Scientist: The target is an HPF/RaiA family ribosome-associated protein from Actinomycetes: MSGTEIGPTGTLEERLRLGVGFAAADRLRVLGALSALAPHLSGWEHDQVDLEVSLKDTGGTDQKVTLQAWLAGRAHLVATSHERDLDHALADVRKDLIRQIEGERSRREPRERRKTRKRTT

The starting binder is a nanobody, numbered sequentially along its chain: QVQLVETGGGLVQPGGSLKLSCAASGSISNFNAMGWYRQAPGKQRELVATMTEGIGGSSEDSVKGRFTISRDNAKNTVYLQMNSLKPEDTAVYYCNAYDSSNFNGQYWGQGTQVTVSS

Predicted structure:
């Protein structure tokens, strides 16, 4: 483990905000569901990352989970899911955001060119 | 079918200690997050401590320095060491675990009562 004082999982824990639709009691659930996102944030310092997850129309026919990311040097990233099962919706937005993060990185800097060995799962 | 079973609750005097355990039974996925919530009468359930894969253990500010979470991954068991207990720690303590790999998500135990009273 290389020696920065803020690792990727520490960044997720500190910079993820629960927005509308999620209560403080949902925090373990949300962190558990989104934890695989953490290694993909390693390209940014702690203060360069802001994340928010929110939930509209809880339990209704238009239920939507939105995961947003503001990463320094990147356009605003947004992932949404209408899955009725909240845990599936959280997994969807996690996977979508990871794909957006890694897809844009691959386009700008073709694979394995410049020391981005810490991509994960 | 996974079940979470809490043990270690009870009656203790202020300043005392308890250690809560939460063991998972049944056919088990690896939980990527486990932790403890508590609920006092008439209050909302609140997070106490979490153990998250890749992060380690963390305690909420109201119990930081007094409560320590730990985990035995081989047994799928999480512990909460509770020291310097105060009457305001009186609550039902619930184990909570999350398994992102199977999309069933969240599991809860039945709770164990902790009472801090002289």
């Amino acid at each position: 483990m290389s020696g920065t004082e803020i690792g990727p999982t520490g960044t997720l824990e500190e910079r993820l905000r629960l927005g509308v639709g999620f209560a403080a009691a949902d925090r373990l659930r949300v962190l558990g569901a989104l934890s695989a996102l953490a290694p993909h944030l390693s390209g940014w310092e702690h203060d360069q990352v802001d994340l928010e997850v929110s939930l509209k129309d809880t339990g209704g026919t238009d239920q939507k989970v939105t995961l947003q990311a503001w990463l320094a040097g990147r356009a605003h990233l947004v992932a949404t899911s209408h899955e009725r099962d909240l845990d599936h919706a959280l997994a969807d937005v996690r996977k979508d955001l990871i794909r957006q993060i890694e897809g844009e990185r691959s386009r700008r800097e073709p694979r394995e060119r410049r020391k981005t060995r810490k991509r994960t799962t | 079918q996974v079940q979470l079973v809490e043990t270690g609750g009870g009656l203790v005097q202020p300043g005392g200690s308890l250690k809560l355990s939460c063991a998972a039974s049944g056919s088990i996925s690896n939980f990527n997050a486990m932790g403890w919530y508590r609920q006092a009468p008439g209050k909302q359930r609140e997070l106490v401590a979490t153990m998250t894969e890749g992060i380690g253990g963390s305690s909420e500010d109201s119990v930081k320095g007094r409560f320590t979470i730990s985990r035995d991954n081989a047994k799928n068991t999480v512990y909460l060491q509770m020291n310097s207990l105060k009457p305001e720690d009186t609550a039902v303590y619930y184990c909570n675990a999350y398994d992102s790999s199977n999309f069933n998500g969240q599991y809860w135990g039945q709770g164990t009562q902790v009472t801090v009273s002289s």

Where do they meet?

Colleague: Mainly along the target's helical stretch from Ala25 to Ser35, flanked by its Thr9, Glu13, Asp87 and His88. All structures and outcomes here are computed, not measured. Each step alters the working design, the best binder so far, and only improvements carry forward.

Scientist: How does p.Glu53Arg/p.Gly54Leu compare with the start? In CDR2, Glu53 has no stable contact, while Gly54's backbone hydrogen-bonds to target Thr9.

Colleague: It is predicted to underperform badly. No reliable pose emerges, so the charge reversal and the added bulk are both suspects.

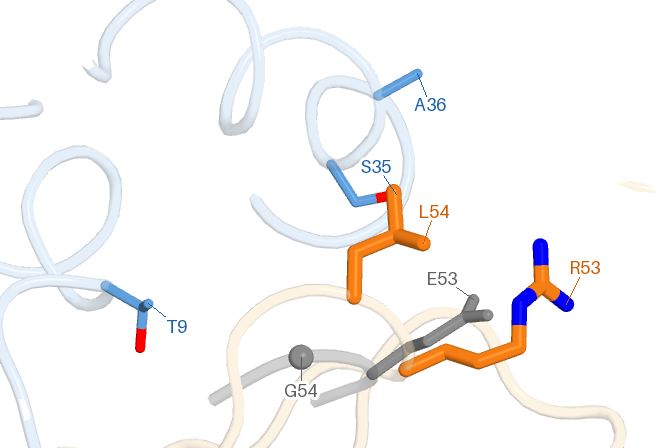
The p.Glu53Arg/p.Gly54Leu swaps, with old side chains gray, new ones orange, and target Thr9, Ser35 and Ala36 blue. These views use one predicted model apiece and draw its polar contacts as dashes; a bond that most other predictions lack is treated as absent in the text.

Scientist: Where does p.Phe31Leu/p.Asn32His stand? In CDR1, Phe31 lacks a steady partner. Asn32 rests on target Gly32, hydrogen-bonding to its backbone and to target Ser35.

Colleague: Far behind, as modelled, with no dependable placement. A histidine ring may not reproduce the amide's bonding geometry, though neither swap is isolated.

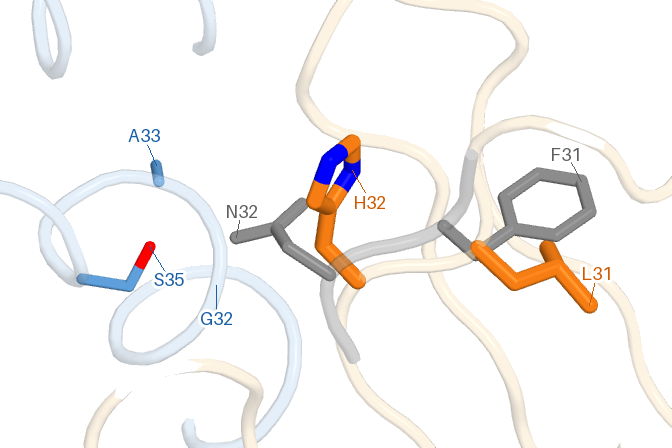
The p.Phe31Leu/p.Asn32His swaps beside target Gly32, Ala33 and Ser35.

Scientist: Is binding better or worse with p.Ile55Val/p.Ser100Asn? CDR2's Ile55 lies against target Glu13, and CDR3's Ser100 grazes target Gly32, Ala33 and Arg94.

Colleague: Worse, by prediction. The pose is uncertain, so contacts cannot say why.

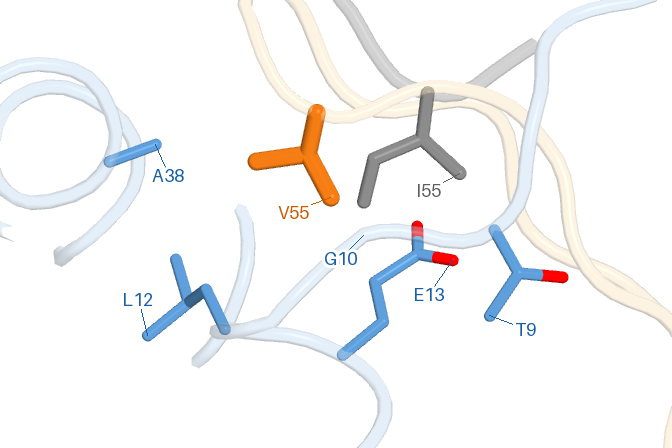
The p.Ile55Val swap near target Leu12 and Glu13.

Scientist: Verdict on p.Thr50Ser/p.Tyr98Asn? CDR2's Thr50 touches target Leu28. CDR3's Tyr98 covers target Arg29, Gly32, Ala33 and Asp87, hydrogen-bonding to that aspartate.

Colleague: Very detrimental in the model, which finds no convincing fit. Both side chains shrink, probably sacrificing packing against the helix.

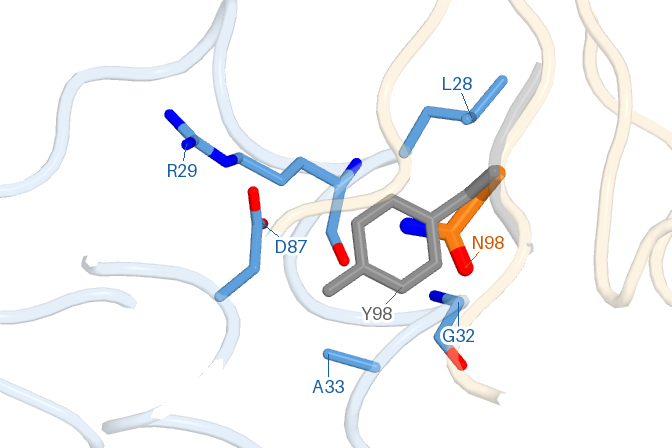
The p.Tyr98Asn swap overlaid on the earlier pose, with target Arg29 and Asp87.

Scientist: How does p.Gly54Ala compare, changing only the glycine bonded to target Thr9?

Colleague: It is expected to underperform, and its placement is unclear. Alanine might shift the loop's backbone preferences while reaching too little surface to compensate.

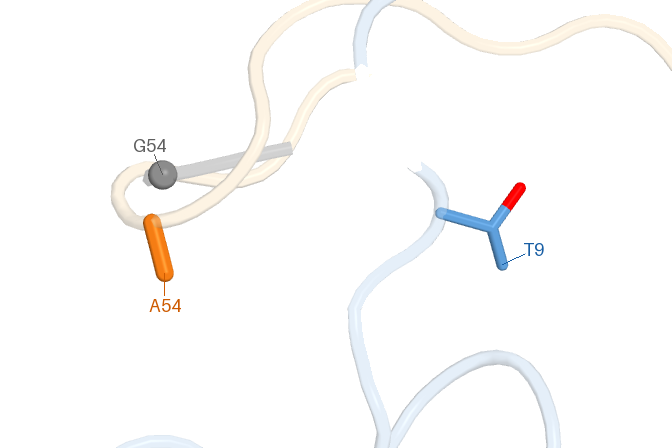
The p.Gly54Ala swap beside target Thr9.

Scientist: Where does p.Asn96Phe stand? CDR3's Asn96 sits against target Leu28.

Colleague: Ahead in the prediction, so it becomes the working design. Phe96 meets both Leu28 and Arg29 of the target, and its ring plausibly suits leucine and arginine's hydrocarbon stem better than a polar amide does. The pose also shifts: framework Leu47 gains contact with target Leu28, while binder Ser58 loses its hydrogen bond to target Glu13.

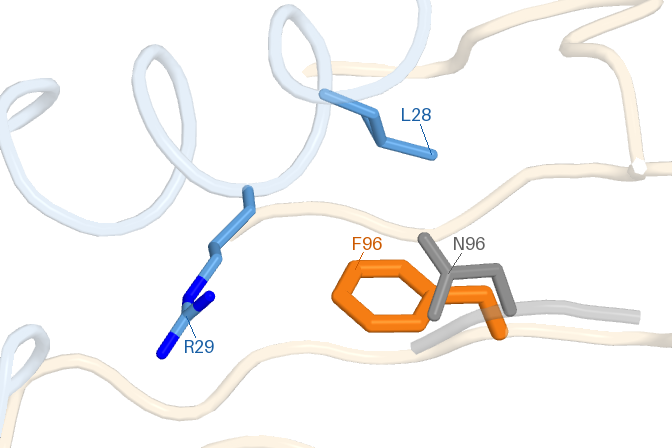
The p.Asn96Phe swap with target Leu28 and Arg29.

Scientist: Better or worse with p.Asn32Tyr? That asparagine still bonds to target Gly32 and Ser35.

Colleague: Much worse, the model says, with no trustworthy pose. A compact amide can approach the helix backbone where glycine leaves it exposed, and tyrosine probably cannot make the same bonds there.

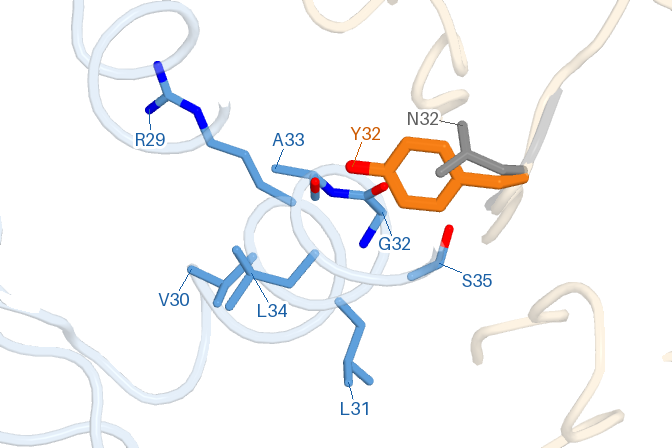
The p.Asn32Tyr swap overlaid on the earlier pose, with target Gly32 and Ser35.

Scientist: Verdict on p.Ser100Phe/p.Gln106Asn? Binder Ser100 skims target Gly32, Ala33 and Arg94. CDR3's Gln106 leans on target Arg29 and now hydrogen-bonds to target Asp87.

Colleague: Strongly detrimental, as computed. No clear arrangement emerges, and either crowding by the ring or the shortened amide could be responsible.

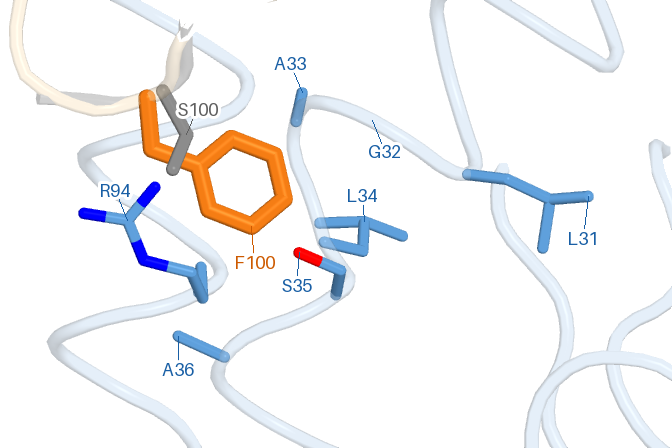
The p.Ser100Phe swap overlaid on the earlier pose, with target Gly32, Ala33 and Arg94.

Scientist: How does p.Phe103Leu/p.Gln106Asn compare? CDR3's Phe103 contacts target His88, while the glutamine spans target Arg29 and Asp87.

Colleague: It is predicted to fall far short, without a settled pose. Losing aromatic contact with histidine may contribute, but the swaps are confounded.

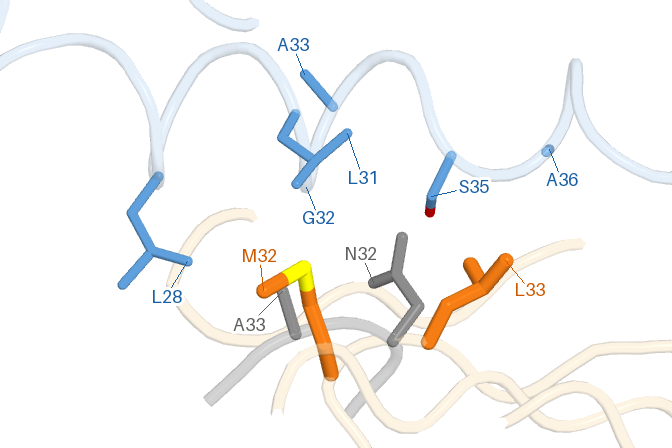
The p.Asn32Met/p.Ala33Leu swaps near target Leu28, Gly32 and Ser35.

Scientist: And where does the step just before that one, p.Asn32Met/p.Ala33Leu, stand? The asparagine bonds to target Gly32 and Ser35, and CDR1's Ala33 touches target Leu28.

Colleague: Far behind in the model, with no secure placement. Methionine cannot replace the amide's hydrogen bonds, and leucine may crowd the helix.

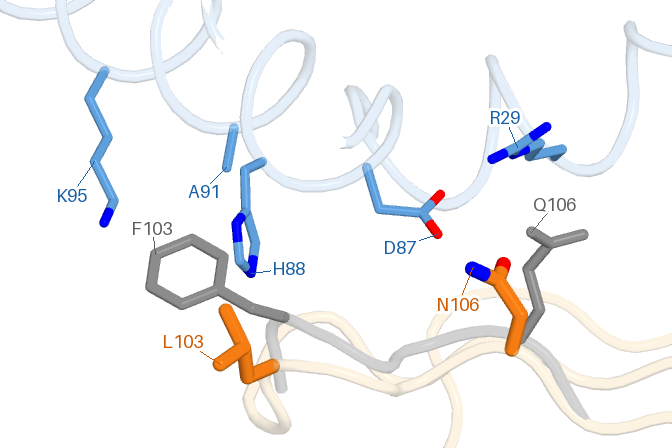
The p.Phe103Leu/p.Gln106Asn swaps overlaid on the earlier pose, with target Arg29, Asp87 and His88.

Scientist: Better or worse with p.Ile55Leu/p.Gln106Asn? The isoleucine meets target Glu13, the glutamine target Arg29 and Asp87.

Colleague: Much worse, by prediction, and the pose is unresolved. Leucine's different branching could matter, though suspicion falls on the recurring glutamine swap.

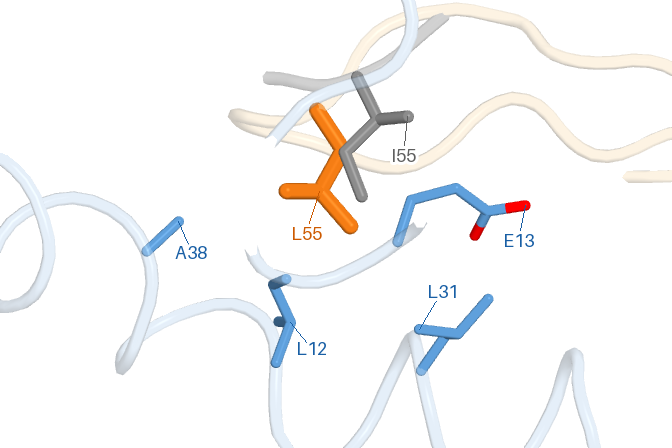
The p.Ile55Leu swap near target Leu12 and Glu13.

Scientist: Verdict on p.Gln106Asn alone, at that contact with target Arg29 and Asp87?

Colleague: Very detrimental, as modelled, leaving no reliable pose. Asparagine keeps the amide but is one methylene shorter, which may make those partners harder to engage comfortably.

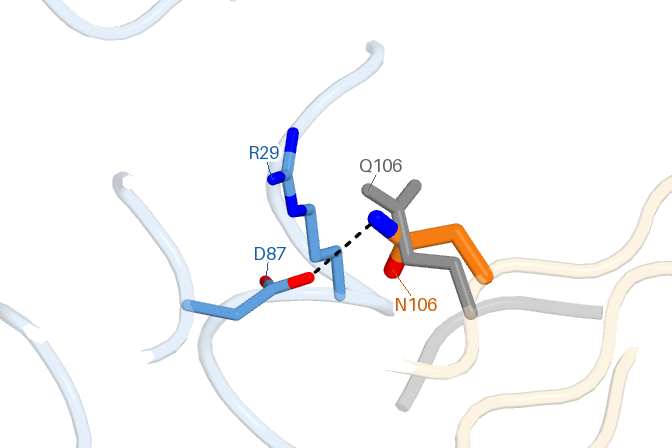
The p.Gln106Asn swap with target Arg29 and Asp87.

Scientist: How does p.Thr50Asn/p.Gln106Asn compare? It changes the same glutamine plus the threonine against target Leu28.

Colleague: It is expected to underperform the working design. Yet binder Asn50 keeps target Leu28 and bonds to target Glu13, while Asn106 retains both of glutamine's contacts. In the framework, Tyr37 gains a bond to target Leu28's backbone, and Leu47 meets target Arg27. These contacts don't explain the loss: extra hydrogen bonds need not mean a better design.

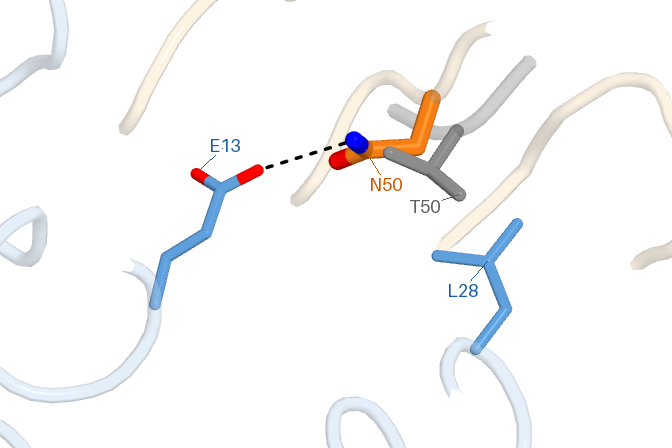
The p.Thr50Asn swap with target Glu13 and Leu28.

Scientist: Where does p.Gly57Arg/p.Tyr98Asn stand? CDR2's Gly57 has no regular partner, while the tyrosine covers target Arg29, Gly32, Ala33 and Asp87.

Colleague: Far behind, as computed, with no credible fit. Losing the broad ring is the likelier cause, though arginine may contribute.

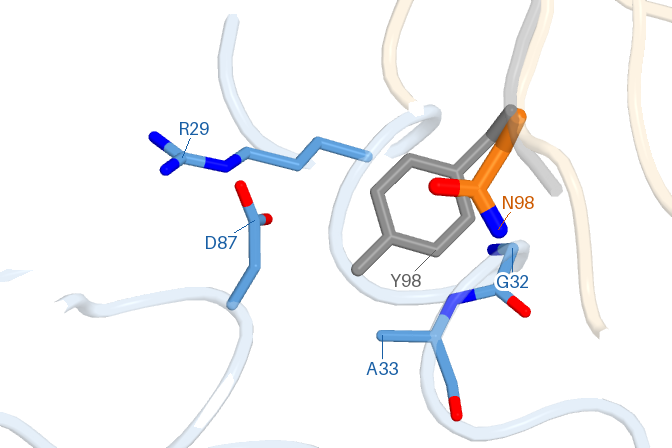
The p.Tyr98Asn swap overlaid on the earlier pose, with target Arg29, Gly32, Ala33 and Asp87.

Scientist: Better or worse with p.Asn32Tyr/p.Ile55Leu? The asparagine bonds to target Gly32 and Ser35, and the isoleucine touches target Glu13.

Colleague: Much worse in the prediction, with placement uncertain. The tyrosine swap does similar damage alone, so this says little about leucine.

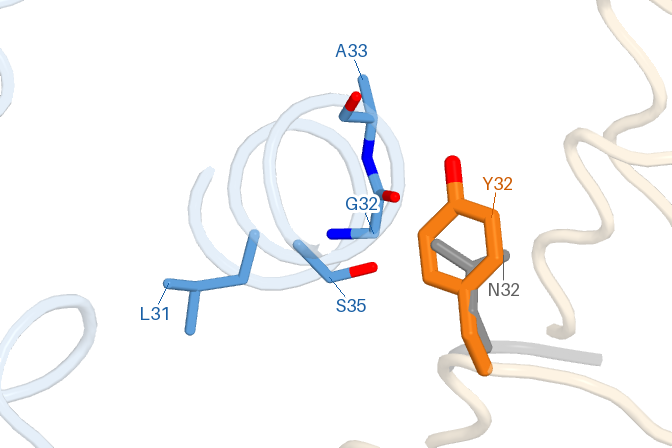
The p.Asn32Tyr swap overlaid on the earlier pose, with target Leu31, Gly32 and Ser35.

Scientist: Verdict on p.Tyr98Arg? The tyrosine lies across target Arg29, Gly32 and Ala33 and bonds to target Asp87.

Colleague: Severely detrimental in the model, with no definite pose. Arginine could in principle pair with the aspartate, but it lacks the aromatic ring and may be repelled by target Arg29.

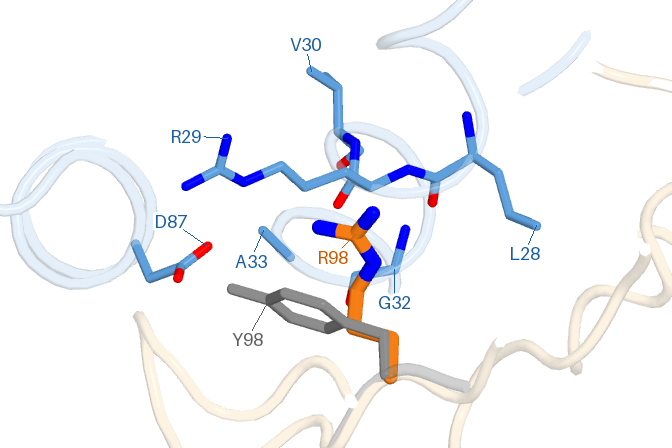
The p.Tyr98Arg swap overlaid on the earlier pose, with target Arg29 and Asp87.

Scientist: How does p.Gly35Tyr/p.Asn104Asp compare? CDR1's Gly35 brushes target Leu28, and CDR3's Asn104 just reaches target Asp85.

Colleague: It is predicted to underperform heavily, without a dependable pose. Tyrosine may lack room, or the new aspartate may repel the target's.

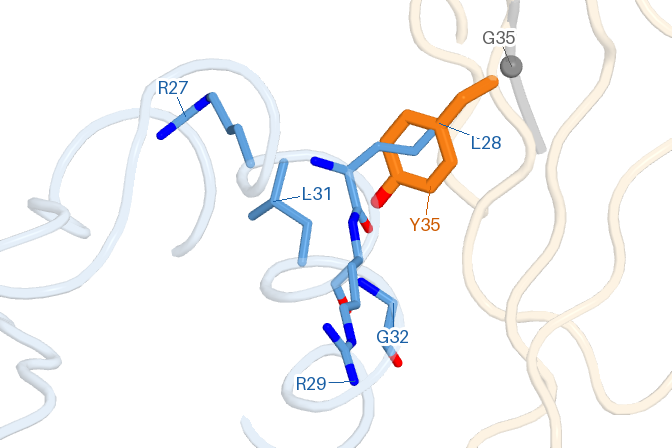
The p.Gly35Tyr swap overlaid on the earlier pose, with target Leu28 and Leu31.

Scientist: Where does p.Ile55Val/p.Gly57Leu stand? The isoleucine rests on target Glu13, and the glycine has no lasting contact.

Colleague: Ahead, as modelled, so both swaps join the working design. Binder Val55 still meets target Glu13, and Leu57 finds no steady partner, so contacts leave the gain unexplained. An effect on loop shape is possible.

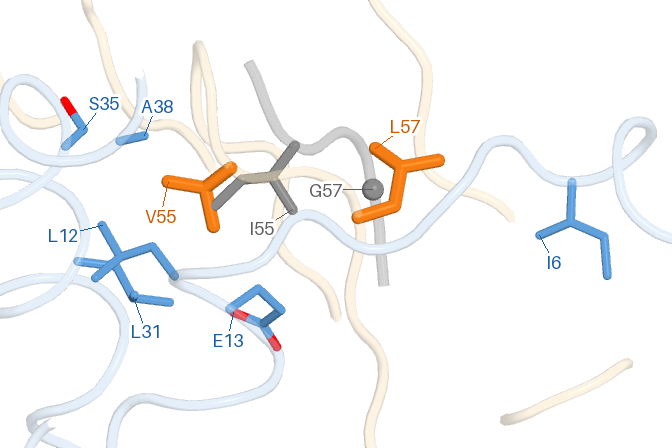
The p.Ile55Val/p.Gly57Leu swaps near target Ile6, Leu12 and Glu13.

Scientist: Better or worse with p.Thr52Val/p.Gly54Tyr? CDR2's Thr52 touches target Leu31, while Gly54 by now has no stable contact.

Colleague: Better, by prediction, and both are kept. Binder Val52 stays against target Leu31, and Tyr54 reaches target Ala36 and Pro39. Trading a hydroxyl for a methyl may suit the leucine, and the ring probably covers more nonpolar surface, but neither can be credited alone.

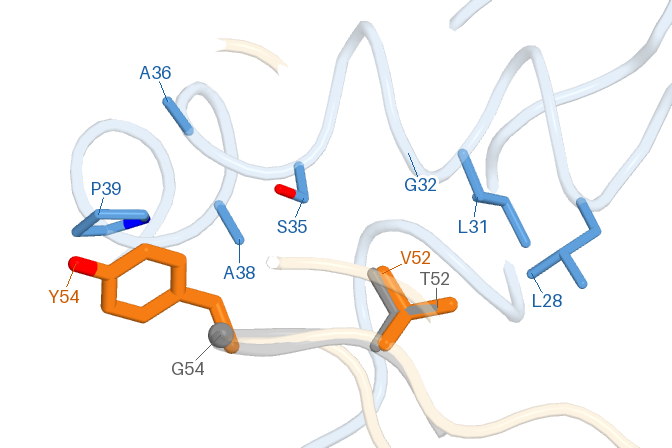
The p.Thr52Val/p.Gly54Tyr swaps with target Leu31, Ala36 and Pro39.

Scientist: Which design is best overall?

Colleague: The one carrying p.Thr52Val/p.Gly54Tyr/p.Ile55Val/p.Gly57Leu/p.Asn96Phe. It is predicted to be far better than the start, with a confidently modelled interface: QVQLVETGGGLVQPGGSLKLSCAASGSISNFNAMGWYRQAPGKQRELVATMVEYVGLSSEDSVKGRFTISRDNAKNTVYLQMNSLKPEDTAVYYCFAYDSSNFNGQYWGQGTQVTVSS

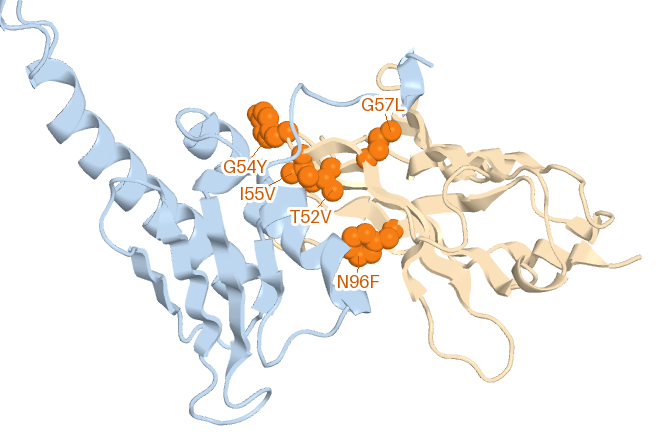
The final complex, with the target pale blue, the binder pale orange and the changed side chains as orange spheres.

Scientist: What does this target want from a binder?

Colleague: The predictions favor nonpolar cover along its helix. Binder Phe96, Tyr37, Leu47 and Thr50 surround target Leu28. In CDR2, Val52 meets target Leu31, Tyr54 covers target Ala36 and Pro39, and Val55 meets target Leu12 and Glu13, although those swaps are supported only in pairs.

They also favor keeping particular polar groups: the compact amide of binder Asn32 at target Gly32 and Ser35, and the ring and hydroxyl of binder Tyr98 with the longer amide of Gln106 at target Arg29 and Asp87. Binder Ser58 again bonds to target Glu13 in the final model.

On the binder, they disfavor bulky replacements for Asn32, asparagine or arginine for Tyr98, and shortening Gln106. Position 54 calls for care: alanine loses alone, yet tyrosine belongs to a winning pair in a later background, so one poor swap need not rule out a position.